Q: The target is an HxlR family transcriptional regulator from Actinomycetes.

Target sequence: MTVGVPDSDRPRLGERDVFDKECPAHAILGKVTSRWGVLILAALLDGSMRYHVLRDRIGSISEKMLSQNLRTFTDYGLVERTVEPTVPPQVSYALTPIGHEAAEKLHGLLEWVSTRAEEIETFRLTNSPA

Starting minibinder: SQWSLYTTLLVMAILTRVFVESGGASEEVRELARRFAEAVERVVAYKHEGDEEGVRRAEREADRLLDETDEAKFEMLDALQ

This is the structural model for those sequences.
């Protein structure tokens, strides 16, 4: 009977995978944790969106940054790009199941910071003389 | 967006530090991230002092440094493909 802990070769969080710059986890960590990556993934929790709807929902994002992040997330399987065969073709973006999991964690971080930021900063300023 | 600039800067200070500490960041990314973190610390300090002009100035600097940091990070990661 195994104890649910896998073999000793399995990496843990904060170990070999995220510290190896050739590891997919490192690339995923870097791309997903950018400002626009966080905001794009969190916005898509509301459902599938056309490009311009997503751009307007996020605000102040440039065409370059939105297109670059969406291509990256599509390539990594976090976002699904769907083309409707209309004239002109219409493109929509939605989270994949794995992308939805990541977006939920990032949204949770945004919510946590939004609700706790003042409390955290009060503690730090009181307990950090230098 | 539904998130304030301040909230976003705090979240990104955390996430940028996590990425840099993961050990794969280029020297350019590490330097930009350091300057970004320092700018966020100034935002916090000016808010504590009630210096609204200081807050606005530091937020603009942090915002600019964050864009530069993310851009450098994406360029670095794309070059590794």
């Amino acid at each position: 009977m195994t104890v649910g802990v896998p073999d000793s070769d399995r990496p843990r969080l904060g170990e070999r995978d995220v510290f190896d710059k050739e590891c997919p986890a490192h690339a995923i960590l870097g791309k997903v944790t950018s400002r626009w990556g966080v905001l794009i993934l969190a916005a898509l929790l509301d459902g599938s969106m056309r490009y311009h709807v997503l751009r307007d929902r996020i605000g102040s994002i440039s065409e370059k940054m939105l297109s670059q992040n969406l291509r990256t997330f599509t390539d990594y399987g976090l976002v699904e790009r769907t083309v409707e065969p209309t004239v002109p073709p219409q493109v929509s973006y939605a989270l994949t199941p794995i992308g939805h999991e990541a977006a939920e964690k990032l949204h949770g971080l945004l919510e946590w910071v939004s609700t706790r930021a003042e409390e955290i900063e009060t503690f730090r300023l009181t307990n950090s003389p230098a | 967006s539904q998130w304030s600039l301040y909230t976003t800067l705090l979240v990104m200070a955390i996430l940028t530090r996590v990425f840099v500490e993961s050990g794969g960041a280029s020297e350019e990314v590490r330097e930009l991230a350091r300057r970004f973190a320092e700018a966020v610390e100034r935002v916090v300090a000016y808010k504590h002092e009630g210096d609204e002009e200081g807050v606005r100035r530091a937020e603009r600097e942090a915002d600019r440094l964050l864009d530069e940091t993310d851009e450098a990070k994406f360029e670095m990661l794309d070059a590794l493909q």

A: Every structure and binding effect discussed here is computed, not measured.

Q: The first variant changes the binder's third helix: phenylalanine 74 to leucine and leucine 77 to glutamine. Phe74 rests on target Lys31 and Ser34, Leu77 on target Gly30 and Lys31. Would this tighten or loosen the predicted grip?

A: Loosen it. Leu74 only grazes target Lys31, and Gln77 shifts to target Ala27. Less nonpolar cover over this helix probably costs binding. The starting design remains the reference, the best so far.

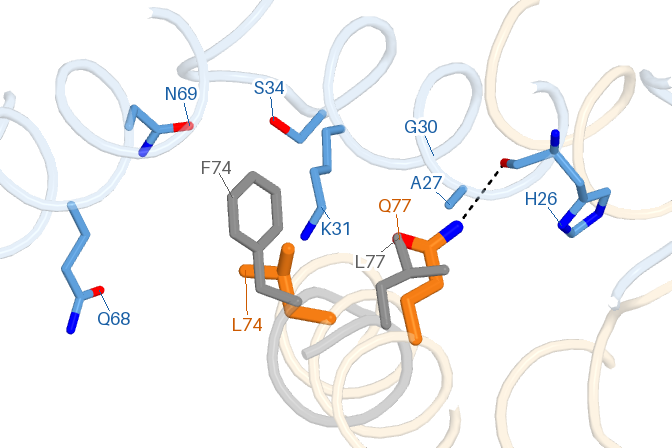
Phenylalanine 74 to leucine and leucine 77 to glutamine near target Ala27, Lys31 and Ser34, with old side chains gray, new ones orange and target residues blue. These views use one predicted model apiece and draw its polar contacts as dashes; the text follows the consensus of the predictions, so the two can differ.

Q: Leu15, in the binder's first helix, contacts target Thr33 and Leu109, while Lys73 hydrogen-bonds to the backbone of target Gly30. Are leucine 15 to histidine and lysine 73 to glutamine predicted to be harmful or helpful?

A: Very harmful, with no reliable binding arrangement emerging. Polar histidine may suit the greasy site poorly, and shorter glutamine may miss the backbone.

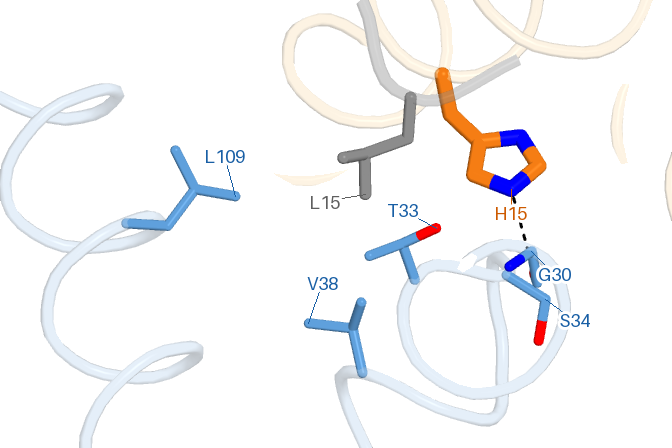
Leucine 15 to histidine near target Thr33 and Leu109.

Q: State how threonine 7 to valine and histidine 48 to methionine alter the modelled interaction. Thr7 lies against target Val113 and Ser114, and His48, in the second helix, against target Leu125.

A: It is enhanced, and this becomes the reference. Val7 keeps the same partners, Met48 adds target Glu121, and binder Tyr6 gains a hydrogen bond to that glutamate. Valine swaps a hydroxyl for a methyl, which plausibly suits target Val113, though the replacements are not separated.

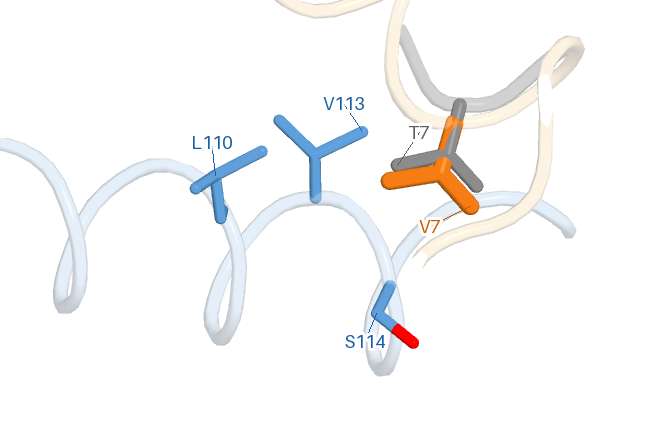
Threonine 7 to valine near target Val113 and Ser114.

Q: Leu5 brushes target Arg35, Glu41 has no lasting contact, and Phe74 covers target Lys31 and Ser34. Would leucine 5, glutamate 41 and phenylalanine 74, each to tyrosine, be a predicted gain or loss?

A: A large loss, leaving no trustworthy model of the complex. The added bulk may crowd the interface, but the responsible position is unclear.

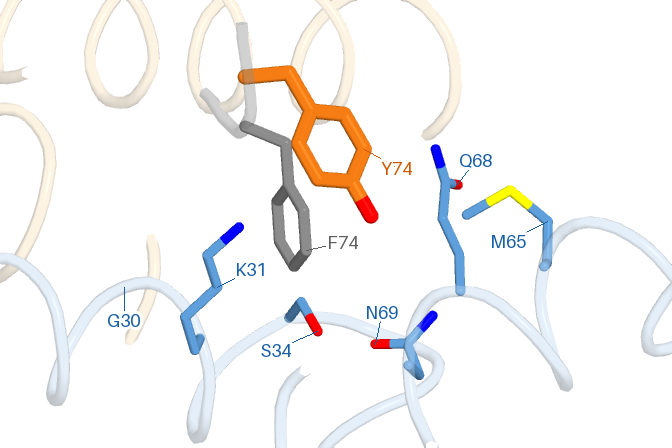
Phenylalanine 74 to tyrosine near target Lys31 and Ser34.

Q: Would valine 44 to isoleucine and phenylalanine 74 to methionine tighten or loosen the computed grip? Val44 makes no steady contact; Phe74 meets target Lys31 and Ser34.

A: Neither, likely, so the reference stays. Ile44 just reaches target Arg124, and Met74 retains the ring's partners. Flexible, nonpolar methionine seems a workable stand-in.

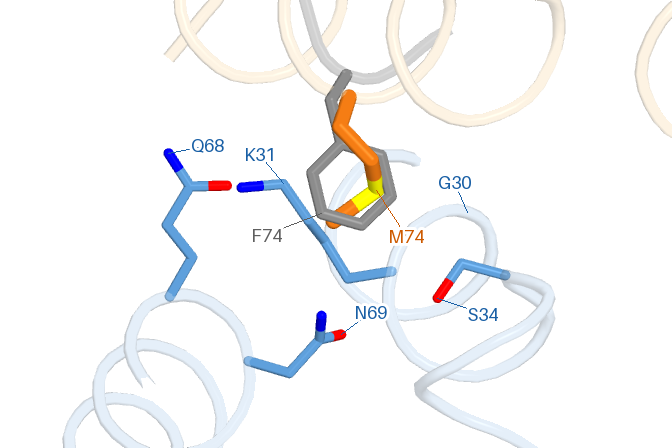
Phenylalanine 74 to methionine near target Lys31 and Ser34.

Q: Leu10 touches target Val113, and Asp67 forms a salt bridge with target Arg35. Are leucine 10 to phenylalanine and aspartate 67 to lysine expected to harm or help?

A: To harm greatly; the binder cannot be placed with confidence. Lysine presumably repels the arginine that aspartate attracts, and the larger ring may also fit badly.

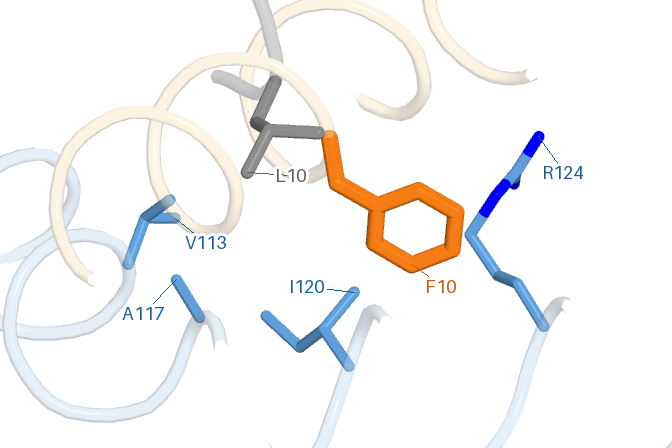
Leucine 10 to phenylalanine near target Val113 and Ala117, with the variant laid onto the earlier design's pose.

Q: State how serine 1 to isoleucine and valine 7 to threonine alter the predicted interaction. Ser1 makes backbone hydrogen bonds with target Arg57 and Ile58; Val7 contacts target Val113 and Ser114.

A: It is diminished. Ile1 loses that backbone pairing and makes only glancing contacts, while Thr7 keeps target Ser114 but loses Val113. This fits a nonpolar preference at position 7, although the altered terminus could also explain it.

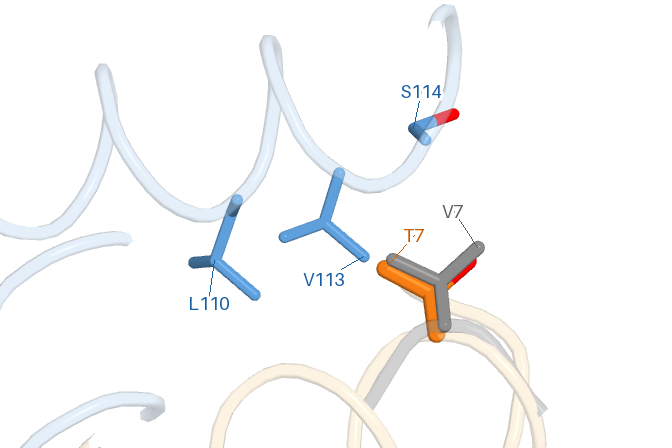
Valine 7 to threonine near target Val113 and Ser114.

Q: Asp70 touches target Ser34 and hydrogen-bonds to the backbone of target Arg35, beside Phe74 on target Lys31 and Ser34. Would aspartate 70 to isoleucine and phenylalanine 74 to glutamate be a modelled gain or loss?

A: A heavy loss, without a dependable docked structure. Isoleucine's side chain cannot hydrogen-bond, and glutamate puts charge where a nonpolar ring sits. Either could be responsible.

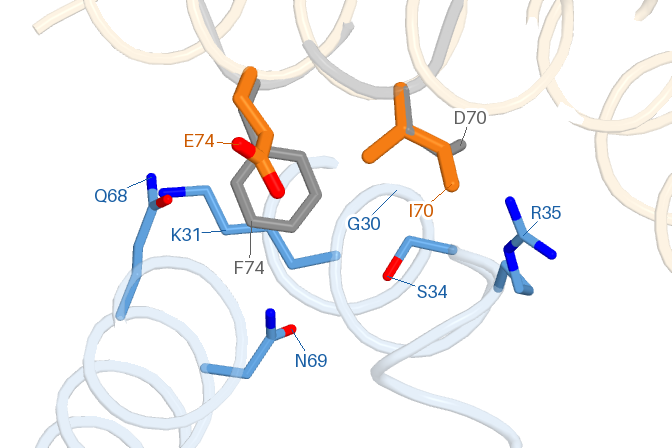
Aspartate 70 to isoleucine and phenylalanine 74 to glutamate near target Lys31, Ser34 and Arg35, with the variant laid onto the earlier design's pose.

Q: Binder Phe19 lies against target His26 and Gly30, and Glu41 has no stable partner. Would phenylalanine 19 to tyrosine and glutamate 41 to valine tighten or loosen the predicted grip?

A: Loosen it. Yet Tyr19 keeps its neighbours, adds target Leu29 and hydrogen-bonds to target His26, while Val41 stays unengaged. The contacts do not explain the decline.

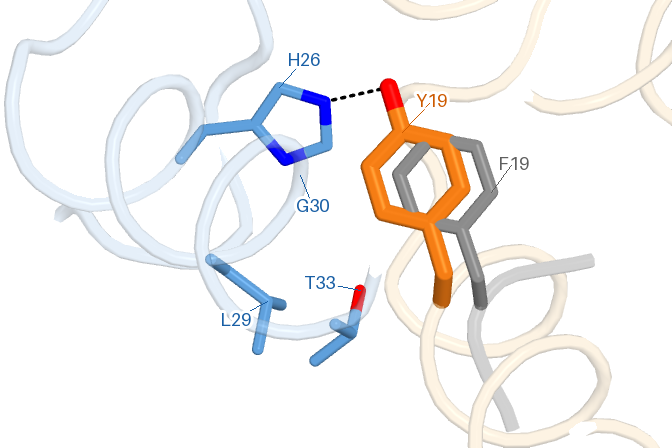
Phenylalanine 19 to tyrosine near target His26, Leu29 and Gly30.

Q: Are threonine 8 to valine and alanine 45 to arginine harmful or helpful in the model? Thr8 leans on target Arg35, and Ala45 has no regular contact.

A: Helpful, and both enter the reference. Val8 still meets target Arg35, while Arg45 finds no steady partner. Valine may better suit the hydrocarbon stem of the target's arginine, but unchanged contacts leave the cause open.

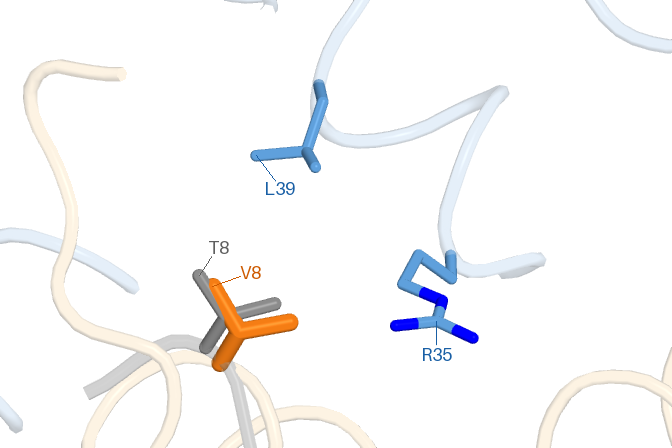
Threonine 8 to valine near target Arg35 and Leu39.

Q: State how phenylalanine 74 to methionine and glutamine 81 to glutamate alter the computed interaction. Phe74 covers target Lys31 and Ser34; terminal Gln81 hydrogen-bonds to target Tyr76.

A: It is essentially unaltered, and neither is kept. Glu81 preserves the hydrogen bond and adds a salt bridge to target Lys31. However, Met74 loses target Ser34 and binder Tyr6 loses its bond to target Glu121, so the effects may cancel.

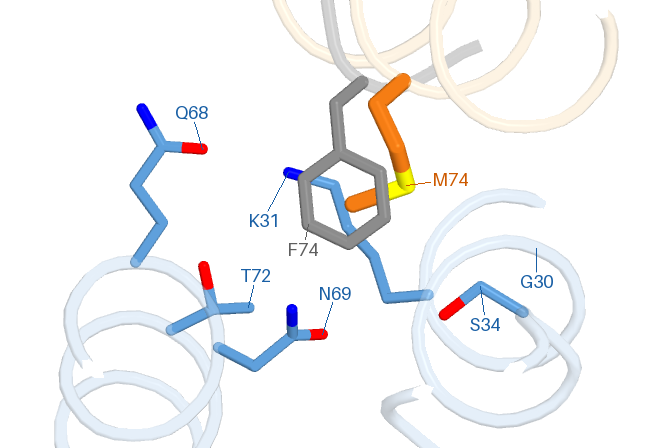
Phenylalanine 74 to methionine near target Lys31 and Ser34.

Q: Leu66 sits against target Arg35, and Asp70 touches target Ser34 and bonds to that arginine's backbone. Would leucine 66 to tyrosine and aspartate 70 to asparagine be an expected gain or loss?

A: A large loss, with no credible placement. Tyrosine may crowd the arginine, and asparagine removes a nearby negative charge.

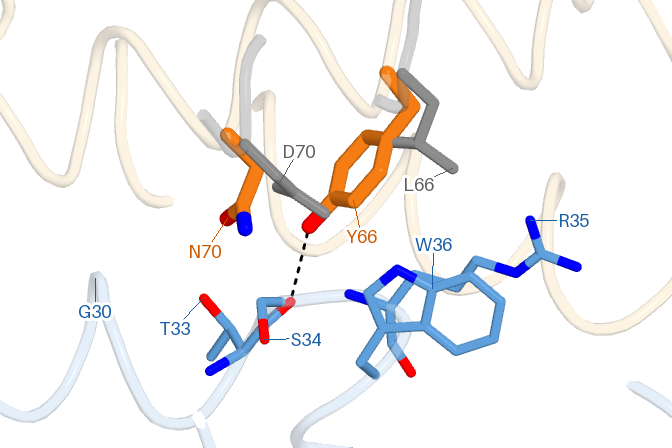
Leucine 66 to tyrosine and aspartate 70 to asparagine near target Ser34 and Arg35.

Q: Leu5 skims target Arg35, Asp63 holds it by a salt bridge and backbone hydrogen bond, and Leu77 covers target Ala27, Gly30 and Lys31. Would leucine 5 to phenylalanine, aspartate 63 to methionine and leucine 77 to alanine tighten or loosen the modelled grip?

A: Loosen it. Phe5 remains marginal, Met63 merely leans on target Arg35, and binder Val8 loses that residue. Ala77 scarcely reaches target Ala27. The lost charge pairing and coverage probably outweigh new hydrogen bonds elsewhere.

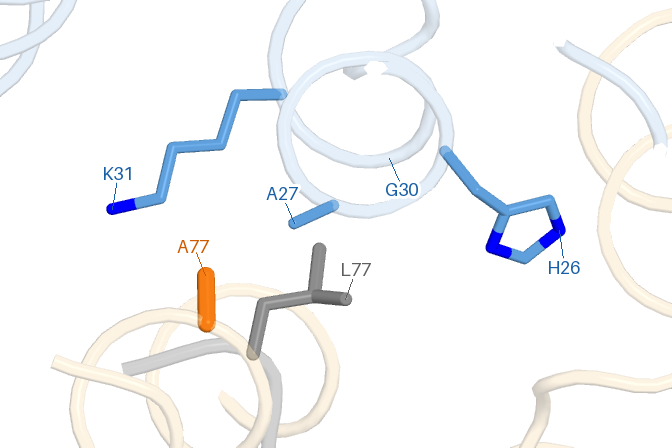
Leucine 77 to alanine near target Ala27, Gly30 and Lys31.

Q: Val11 contacts target Leu109, Leu110 and Val113, Leu15 target Thr33 and Leu109, and Ser22 the target's Phe19. Are valine 11 to isoleucine, leucine 15 to aspartate and serine 22 to aspartate predicted to be harmful or helpful?

A: Severely harmful; no convincing complex emerges. Burying charge beside target Leu109 is a likely cause, consistent with the histidine variant at position 15, though neither isolates it.

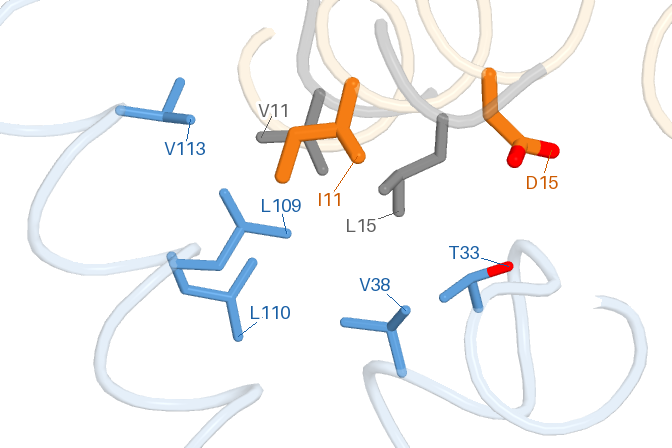
Valine 11 to isoleucine and leucine 15 to aspartate near target Thr33, Leu109, Leu110 and Val113.

Q: State how tryptophan 3 to tyrosine, tyrosine 6 to leucine and phenylalanine 74 to methionine alter the predicted interaction. Trp3 spans target His107, Leu110, Glu111 and Ser114, Tyr6 hydrogen-bonds to target Glu121, and Phe74 meets target Lys31 and Ser34.

A: It is greatly diminished. Tyr3 bonds to target His107 but otherwise covers only Leu110, Leu6 disengages, and Met74 keeps just target Lys31. Since Met74 appears in neutral variants, the smaller ring at 3 and the lost bond at 6 are likelier causes.

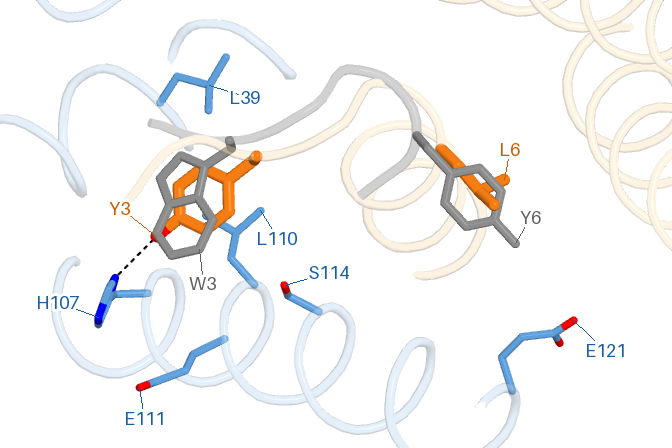
Tryptophan 3 to tyrosine and tyrosine 6 to leucine near target His107, Leu110 and Glu121.

Q: Val44 lacks a steady partner, Met48 touches target Leu125, and Gln81 bonds to target Tyr76. Would valine 44 to isoleucine, methionine 48 to histidine and glutamine 81 to glutamate be a computed gain or loss?

A: A gain, giving a new reference. Ile44 settles against target Glu121, Arg124 and Leu125, His48 keeps Leu125, and Glu81 adds the salt bridge to target Lys31. Binder Glu41 now pairs with target Arg124, and binder Leu10 reaches target Ala117. Ile44 and Glu81 each appear in a neutral variant with Met74, so the benefit may depend on the combination or on retaining Phe74.

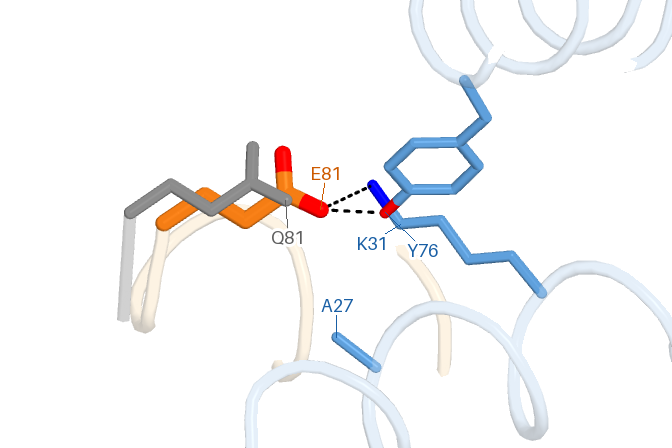
Glutamine 81 to glutamate near target Lys31 and Tyr76.

Q: Would arginine 45 to isoleucine, aspartate 63 to asparagine and glutamate 81 to proline tighten or loosen the expected grip? Arg45 brushes target Leu125, Ser128 and Pro129, Asp63 pairs with target Arg35, and Glu81 engages target Lys31 and Tyr76.

A: Loosen it. Ile45 has no persistent contact, Asn63 hydrogen-bonds to target Arg35 without a salt bridge, and Pro81 only grazes target Glu22. Lost charge pairing is a plausible reason, and the binder's Ser1, Leu10 and Ile44 also give up contacts.

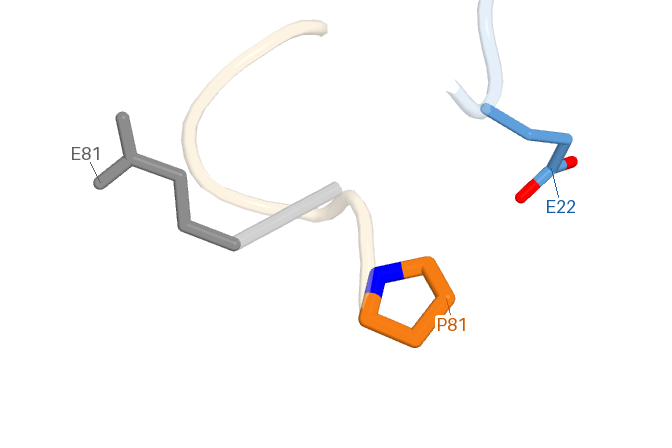
Glutamate 81 to proline near target Glu22, with the old binder laid onto the new pose.

Q: Leu10 contacts target Val113 and Ala117, Leu66 target Arg35, and Phe74 target Lys31 and Ser34. Are leucine 10 to alanine, leucine 66 to phenylalanine and phenylalanine 74 to tyrosine predicted to harm or help?

A: To harm badly, leaving the binder's position uncertain. Alanine may leave a cavity, while a ring at 66 or a hydroxyl at 74 may crowd the target.

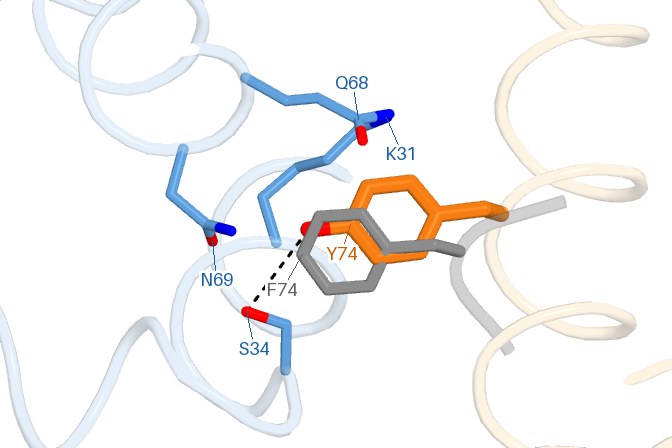
Phenylalanine 74 to tyrosine near target Lys31 and Ser34.

Q: State how valine 7 to glutamine and leucine 66 to glutamine alter the modelled interaction. Val7 rests on target Ser114, Leu66 on target Arg35.

A: It is sharply diminished. Gln7 hydrogen-bonds to target Ser114 and Gln66 still touches target Arg35, but binder Val8 loses that arginine and Asp63 its backbone bond to it. The new hydrogen bond apparently cannot repay the lost nonpolar packing.

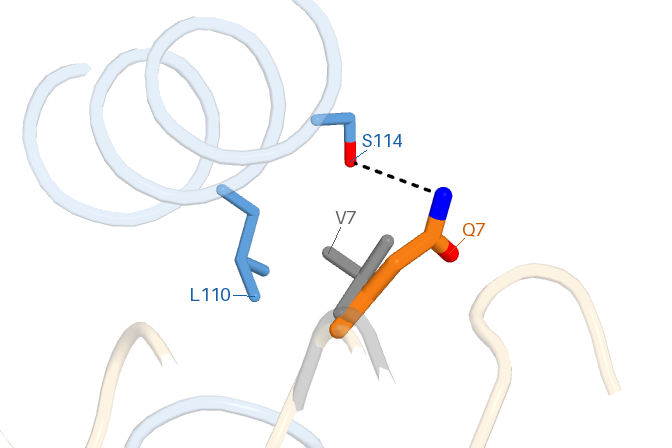
Valine 7 to glutamine near target Leu110 and Ser114.

Q: Which design is best overall?

A: The reference carrying Val7, Val8, Ile44, Arg45 and Glu81, with His48 restored. It is predicted to bind far better than the start, with a confidently modelled interface.

Final sequence: SQWSLYVVLLVMAILTRVFVESGGASEEVRELARRFAEAVERVIRYKHEGDEEGVRRAEREADRLLDETDEAKFEMLDALE

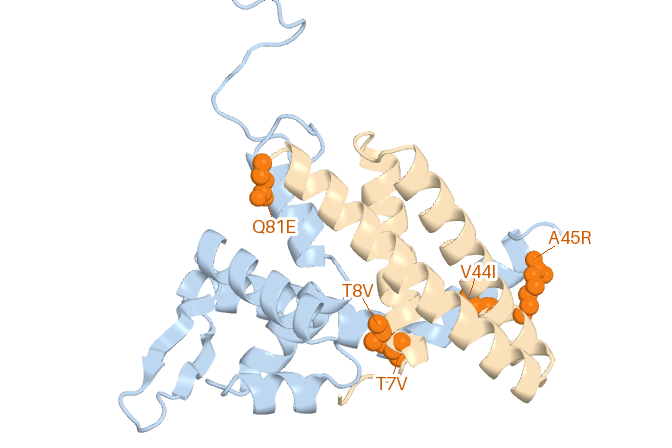
The final complex, with the target pale blue, the binder pale orange and side chains that differ from the start as orange spheres.

Q: What does this target want from a binder?

A: The predictions favor a nonpolar face on the binder's first helix. Val7, Leu10, Val11 and Leu15 follow the target helix from Leu109 to Ala117, flanked by the broad ring of Trp3 and by Tyr6 bonding to target Glu121.

Around target Arg35, they favor negative charge at binder positions 63, 67 and 70, with aliphatic Val8 and Leu66 alongside. The target's Gly30 to Ser34 stretch suits binder Lys73 for a backbone hydrogen bond, and Phe74 and Leu77 for nonpolar cover; methionine at 74 can be tolerated. Binder Asp78 and Glu81 pair with target Lys31, while Glu41, Ile44 and His48 engage target Arg124 and Leu125.

They disfavor polar side chains at binder positions 7, 15 and 66, rings at 10 and 66, tyrosine at 74, shrinking 3, 10 or 77, and removing the acids near target Arg35. An extra hydrogen bond does not guarantee improvement. Because every variant combines replacements, these preferences for individual positions remain inferences.